# Side-chain replacements in a nanobody modelled against a PqqD family chaperone

The target is the HPr-rel-A system PqqD family peptide chaperone from an unclassified Sphingobium, possibly a single domain of it.

Target sequence: MTVPTRYRAAPATDLIVRALDDITLIYHRPSSQTHMVASPVPEILDALRTTPLTAPLPEREGPGVGSERSEPPAHATQTPAQILTTLSTHFDLGDPATARPVIAAHLEEMVALGLIHRA

Starting nanobody, numbered sequentially along the chain: QVQLVESGGGLVQPGRSLRLSCAASGYTVGTGYVAWYRQAPGKQRELVASIPSDFMKEYADSVKGRFTISRDNGKNTVYLQMNSLKPEDTAVYYCNVGREAYWGQGTQVTVSS

All structures and outcomes are computed rather than measured, with each effect judged by comparing predicted interfaces.

## Design 1: S53H + G98D

Replacing S53 in the nanobody's CDR2 with histidine and G98 in CDR3 with aspartate lowers predicted affinity. Neither this design nor the starting nanobody is placed reliably on the target, so contacts cannot explain the difference. The starting sequence remains the baseline.

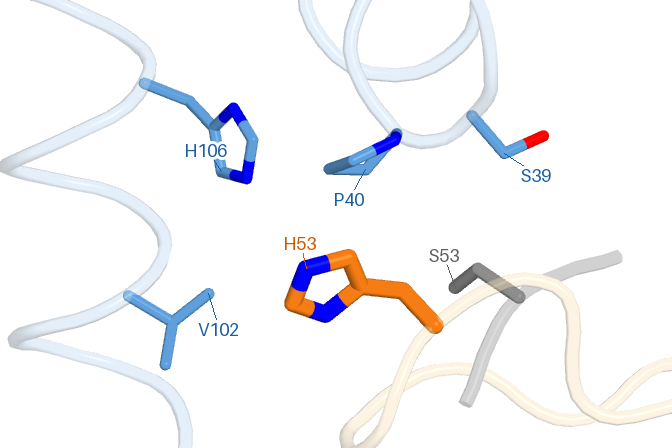
S53H near target S39, P40, V102 and H106, with the old side chain gray, the new one orange and target residues blue. Dashes in these pictures mark polar contacts in a single prediction; the discussion ignores those that don't recur across predictions.

## Design 2: F55L + Y59V

With two CDR2 aromatics exchanged for smaller aliphatic residues, the nanobody is a poorer predicted binder. Its position on the target is again uncertain, leaving no dependable contacts to interpret. Neither replacement is kept.

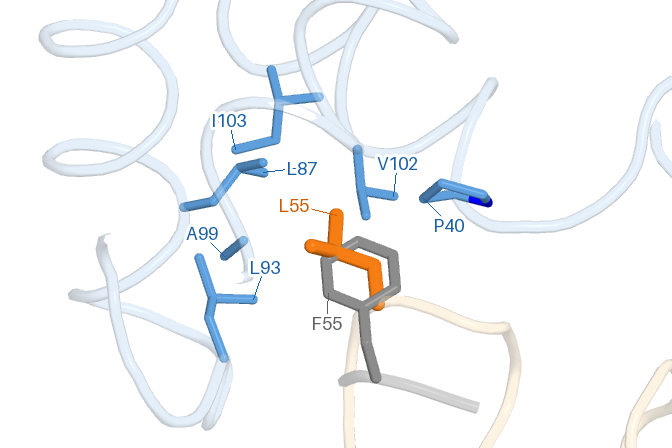
F55L with target P40, L87, L93, A99, V102 and I103.

## Design 3: G98R

Arginine in place of the CDR3 glycine makes computed binding go up sharply. A defined complex now emerges, in which R98 forms a salt bridge with target D21 and rests against target D22. A long, positively charged side chain suits these adjacent loop aspartates, and probably supplies an anchor that glycine cannot. This design becomes the baseline.

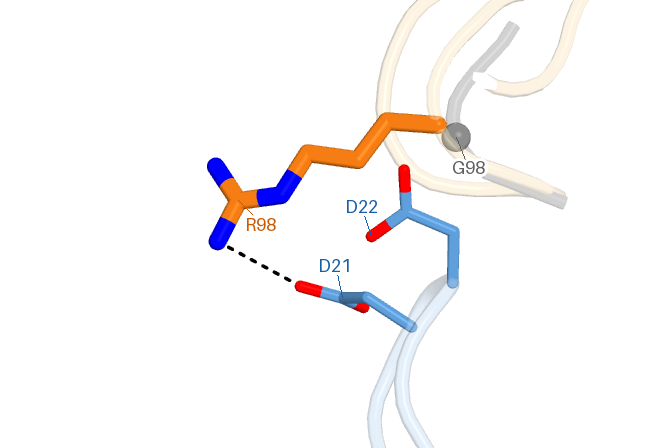
G98R with target D21 and D22.

## Design 4: P52F + K57R

These two CDR2 replacements give a much lower predicted affinity. In the baseline, P52 only grazes target S39, E43 and F91, while K57 makes a main-chain hydrogen bond to the backbone of target D92. The new design has no reliable placement, so the contributions of the two replacements cannot be separated. Both are discarded.

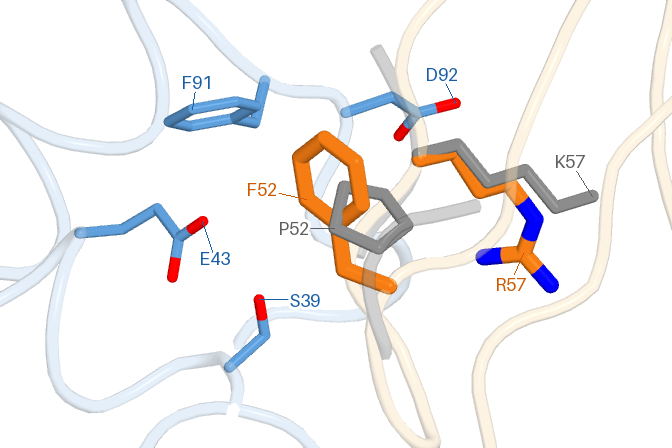
P52F + K57R with target S39, E43, F91 and D92.

## Design 5: P52F + F55V

Phenylalanine at 52 combined with valine at 55, both in CDR2, is far inferior by the score. Unlike the proline, F52 packs against target S39, E43 and F91, and it makes a backbone hydrogen bond with S39. Binder F55 lies on a hydrophobic patch of target P40, L93, A99, V102 and I103, and valine retains all but I103.

Elsewhere, binder S53 gains contact with target P40, and binder D54 hydrogen-bonds to target H106. However, binder E58 leaves target F91, and binder R99 loses both its packing on target D21 and its hydrogen bond to target S39. The pattern suggests a shifted interface whose new contacts do not compensate for those lost. The baseline is unchanged.

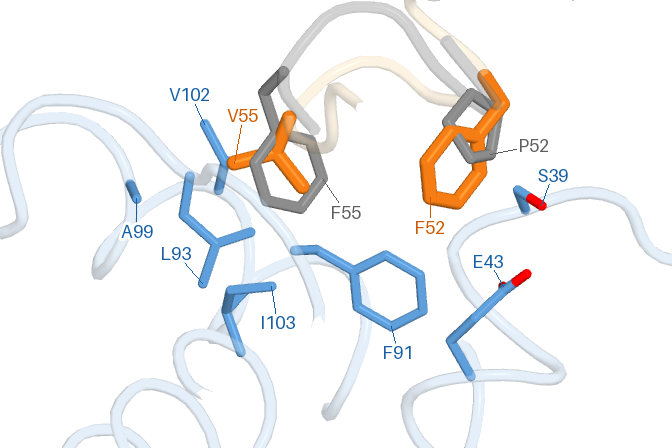
P52F + F55V with target S39, E43, F91, L93, A99, V102 and I103.

## Design 6: P52F

On its own, P52F makes computed binding go down steeply. The proline's light contacts with target S39, E43 and F91 give way to an unresolved binding position. This replacement is therefore sufficient for a large loss, and could account for designs 4 and 5. Proline may hold CDR2 in a useful shape, or the aromatic ring may be too bulky to fit without displacing the loop. P52 is retained.

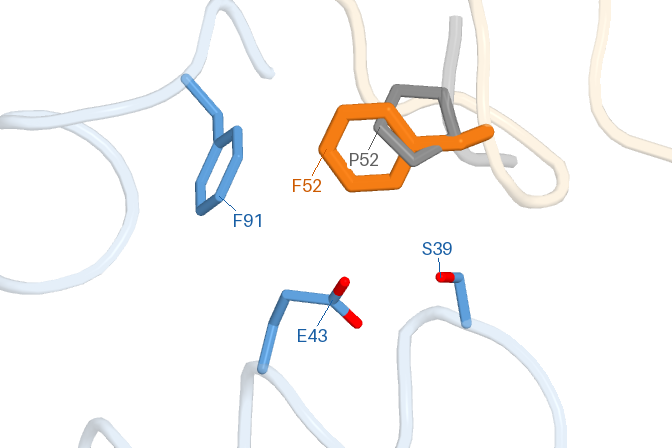
P52F with target S39, E43 and F91.

## Design 7: Y27R + F55V

Predicted affinity is higher with arginine at 27 in CDR1 and valine at 55 in CDR2. Binder Y27 only brushes target D22, and R27 has no persistent target contact. V55 gives up target L93 but still packs against P40, A99, V102 and I103, so a small branched side chain covers most of this patch.

Binder Y33 gains a backbone hydrogen bond with target D22, while binder R99 loses its hydrogen bond to target S39. The nanobody may sit better against the acidic loop, although neither replacement can be credited individually. Both join G98R in the baseline.

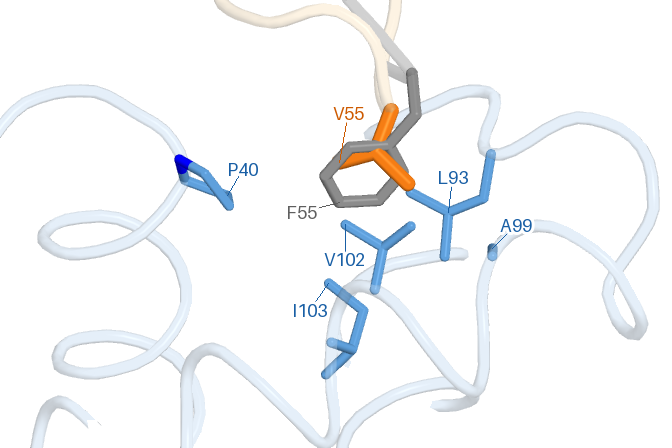
F55V with target P40, L93, A99, V102 and I103.

## Design 8: V55I + R98Q

Isoleucine at 55 in CDR2 with glutamine at 98 in CDR3 makes a much poorer predicted binder. Although larger than valine, I55 reaches only target V102 and I103, losing P40 and A99. Q98 lies against target D22, as R98 does in the current baseline, but carries no charge. Binder Y33 also loses its hydrogen bond and packing with D22. Both the hydrophobic patch and the acidic loop appear less well engaged, and the pair is not kept.

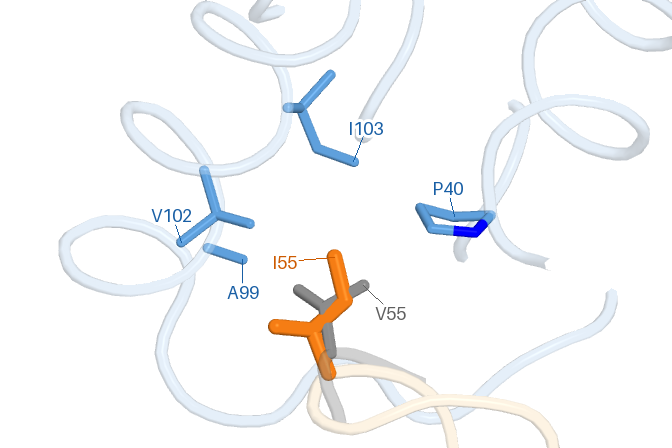
V55I with target P40, A99, V102 and I103.

## Design 9: Y33R

Computed binding goes down markedly when arginine replaces this CDR1 tyrosine. Y33 packs against target D22 and shares a backbone hydrogen bond with it, whereas the R33 design cannot be placed with confidence. A positive charge near the aspartates is evidently not enough, and the flat ring may provide support that a flexible arginine lacks. Y33 stays.

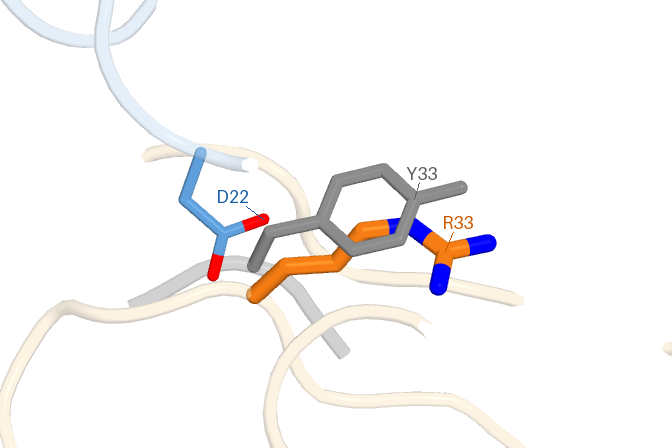
Y33R with target D22.

## Design 10: R98Y

Tyrosine at CDR3 position 98 leaves the design far inferior by the score. Where R98 rests on target D22, the variant has no dependable binding arrangement. Tyrosine is also large and can hydrogen-bond, so the result suggests that arginine's charge or flexible reach matters more than bulk. The baseline keeps R98.

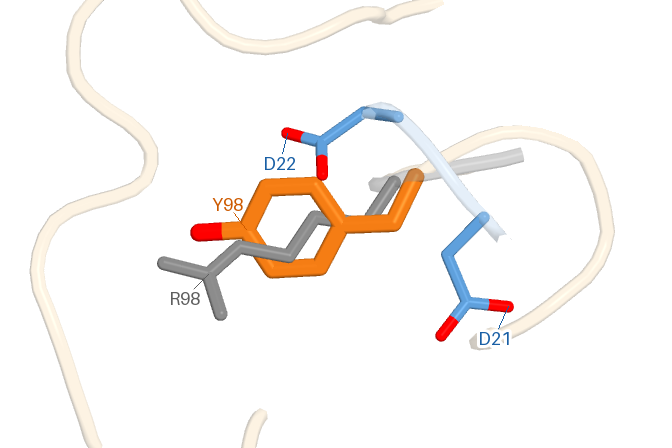
R98Y with target D21 and D22.

## Design 11: V55F + R98G

Restoring the starting residues at 55 in CDR2 and 98 in CDR3 gives a far lower predicted affinity. F55 regains target L93 alongside P40, A99, V102 and I103. G98, having no side chain, makes only glancing contact with target D21 and D22, and binder Y33 no longer packs against D22. The broader hydrophobic contact does not rescue the design, and design 3 points to the missing arginine as the likelier cause. Neither reversion is adopted.

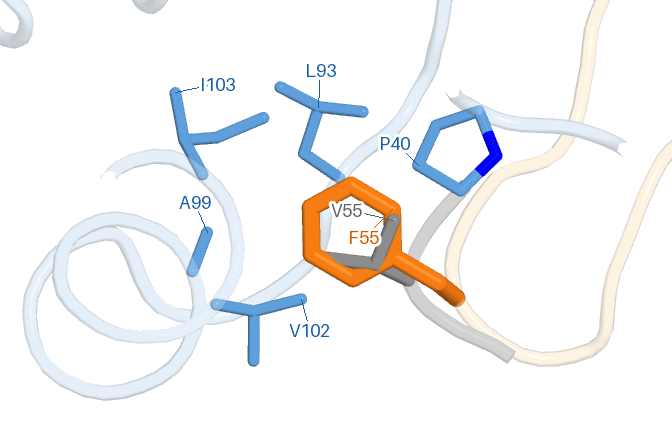
V55F with target P40, L93, A99, V102 and I103.

## Design 12: M56N + R98E

Asparagine at 56 in CDR2 and glutamate at 98 in CDR3 yield a much poorer predicted binder. In the baseline, M56 nestles among target P40, E43, F91 and L93, and R98 meets target D22. The variant has no trustworthy placement. A short polar amide would suit methionine's largely nonpolar surroundings poorly, and glutamate would be expected to repel the aspartates. Either could contribute, and the baseline stands.

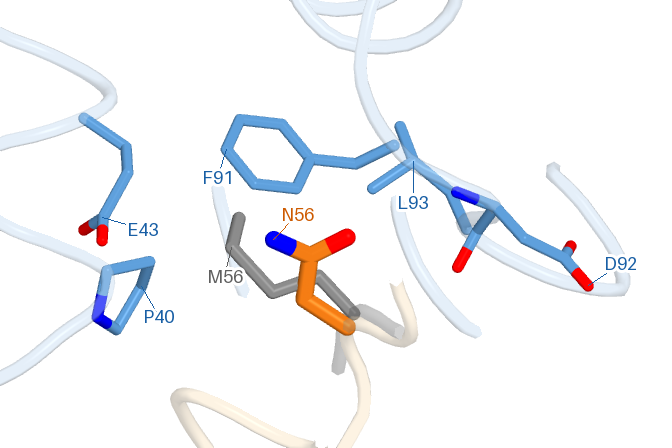
M56N, laid onto the earlier design's pose, with target P40, E43, F91, D92 and L93.

## Design 13: G32P + K57R

Computed binding goes up with proline at 32 in CDR1 and arginine at 57 in CDR2. The contacts do not explain the gain: P32 skims target D22 just as glycine does, and R57 preserves lysine's backbone hydrogen bond to target D92. Proline may stiffen CDR1 next to Y33, and arginine maintains a positive charge near D92, but neither is tested alone. Both are carried into the baseline.

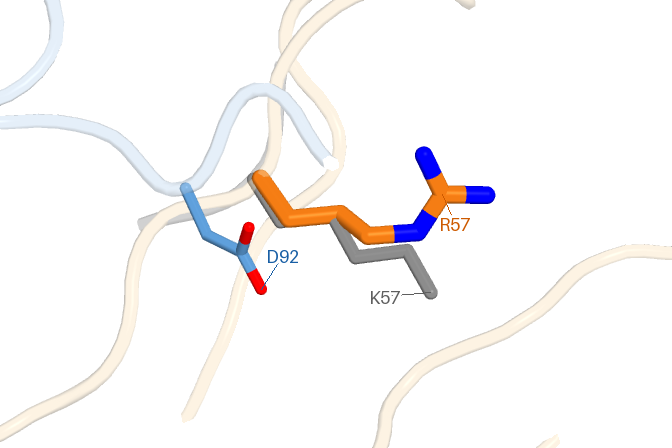
K57R with target D92.

## Design 14: T28N + E58R

Predicted affinity is much lower with asparagine at 28 in CDR1 and arginine at 58 in CDR2. Neither T28 nor N28 contacts the target consistently, and R58 packs against target F91 as E58 does. Binder P52 gains packing on F91, but binder Y33 loses both its packing and its hydrogen bond with target D22. A shift away from the acidic loop may explain the decline, though which replacement causes it is unclear. Both are dropped.

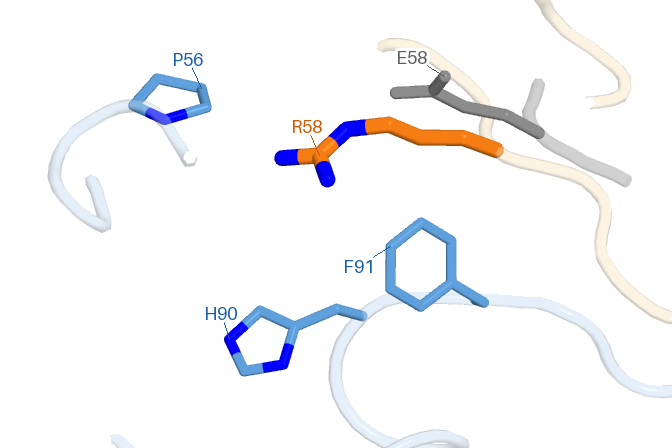
E58R with target P56, H90 and F91.

## Design 15: V34P + P52F

Proline at 34 in CDR1, together with phenylalanine at 52 in CDR2, is far inferior by the score. V34 has no stable target contact and P52 only light ones with target S39, E43 and F91, yet the variant loses its defined position. Proline could distort the backbone beside Y33, but P52F alone causes a large loss in design 6, so the effect of V34P remains uncertain. The baseline is retained.

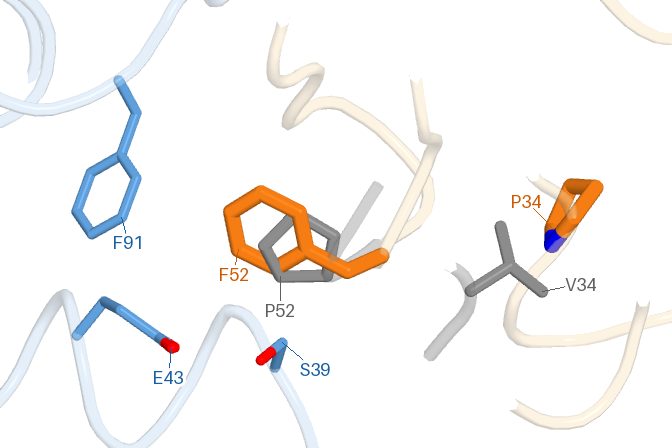
V34P + P52F with target S39, E43 and F91.

## Design 16: R57D

Reversing the charge at CDR2 position 57 produces a much poorer predicted binder. R57 hydrogen-bonds to target D92 through the two backbones, while the D57 design has no settled placement. Aspartate could in principle make the same bond, so the side chain probably matters through repulsion from D92 or an altered backbone preference. R57 is kept.

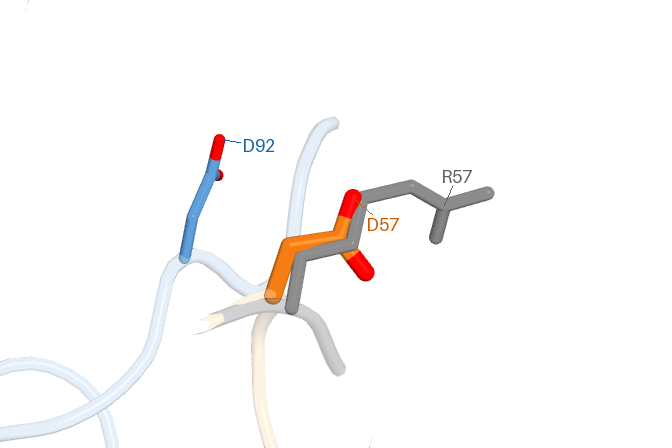
R57D, laid onto the earlier design's pose, with target D92.

## The final design and what the predictions favor

Design 13 is the best overall, carrying Y27R + G32P + F55V + K57R + G98R. Its predicted affinity is far higher than that of the starting nanobody, although its modelled interface is only moderately confident.

Final sequence: QVQLVESGGGLVQPGRSLRLSCAASGRTVGTPYVAWYRQAPGKQRELVASIPSDVMREYADSVKGRFTISRDNGKNTVYLQMNSLKPEDTAVYYCNVRREAYWGQGTQVTVSS

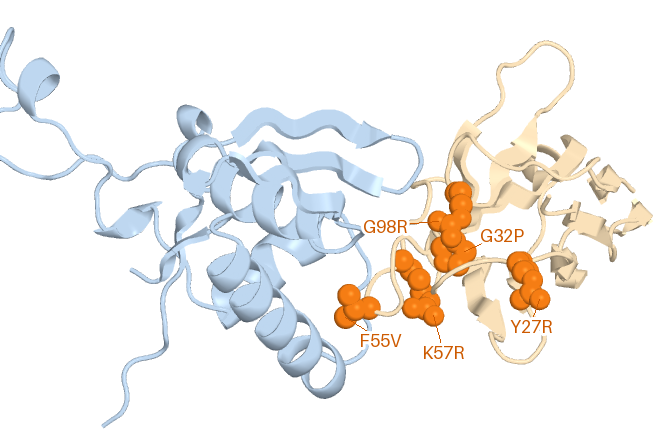
The final complex, with the target pale blue, the binder pale orange and side chains that differ from the start as orange spheres.

At the target's acidic D21 and D22, the predictions favor arginine at binder position 98, the one replacement shown to help on its own. In the final model it forms a salt bridge with D22, while binder R99 packs against both aspartates and binder Y33 contributes packing and a backbone hydrogen bond at D22.

On the target's hydrophobic surface, the favored design uses nonpolar CDR2 side chains: V55 against target P40, A99, V102 and I103, and M56 against target P40, E43, F91 and L93. Binder S53 and E58 flank these at target S39 and F91, respectively. Binder position 57 pairs with the backbone of target D92 and accommodates lysine or arginine. Valine at 55, arginine at 27 and 57, and proline at 32 improve the prediction only as members of pairs, so their individual value is unresolved.

The predictions argue against phenylalanine at binder position 52, arginine at 33, aspartate at 57, and uncharged or acidic residues at 98. They also disfavor changes that pull binder Y33 away from target D22, even when contacts are gained elsewhere.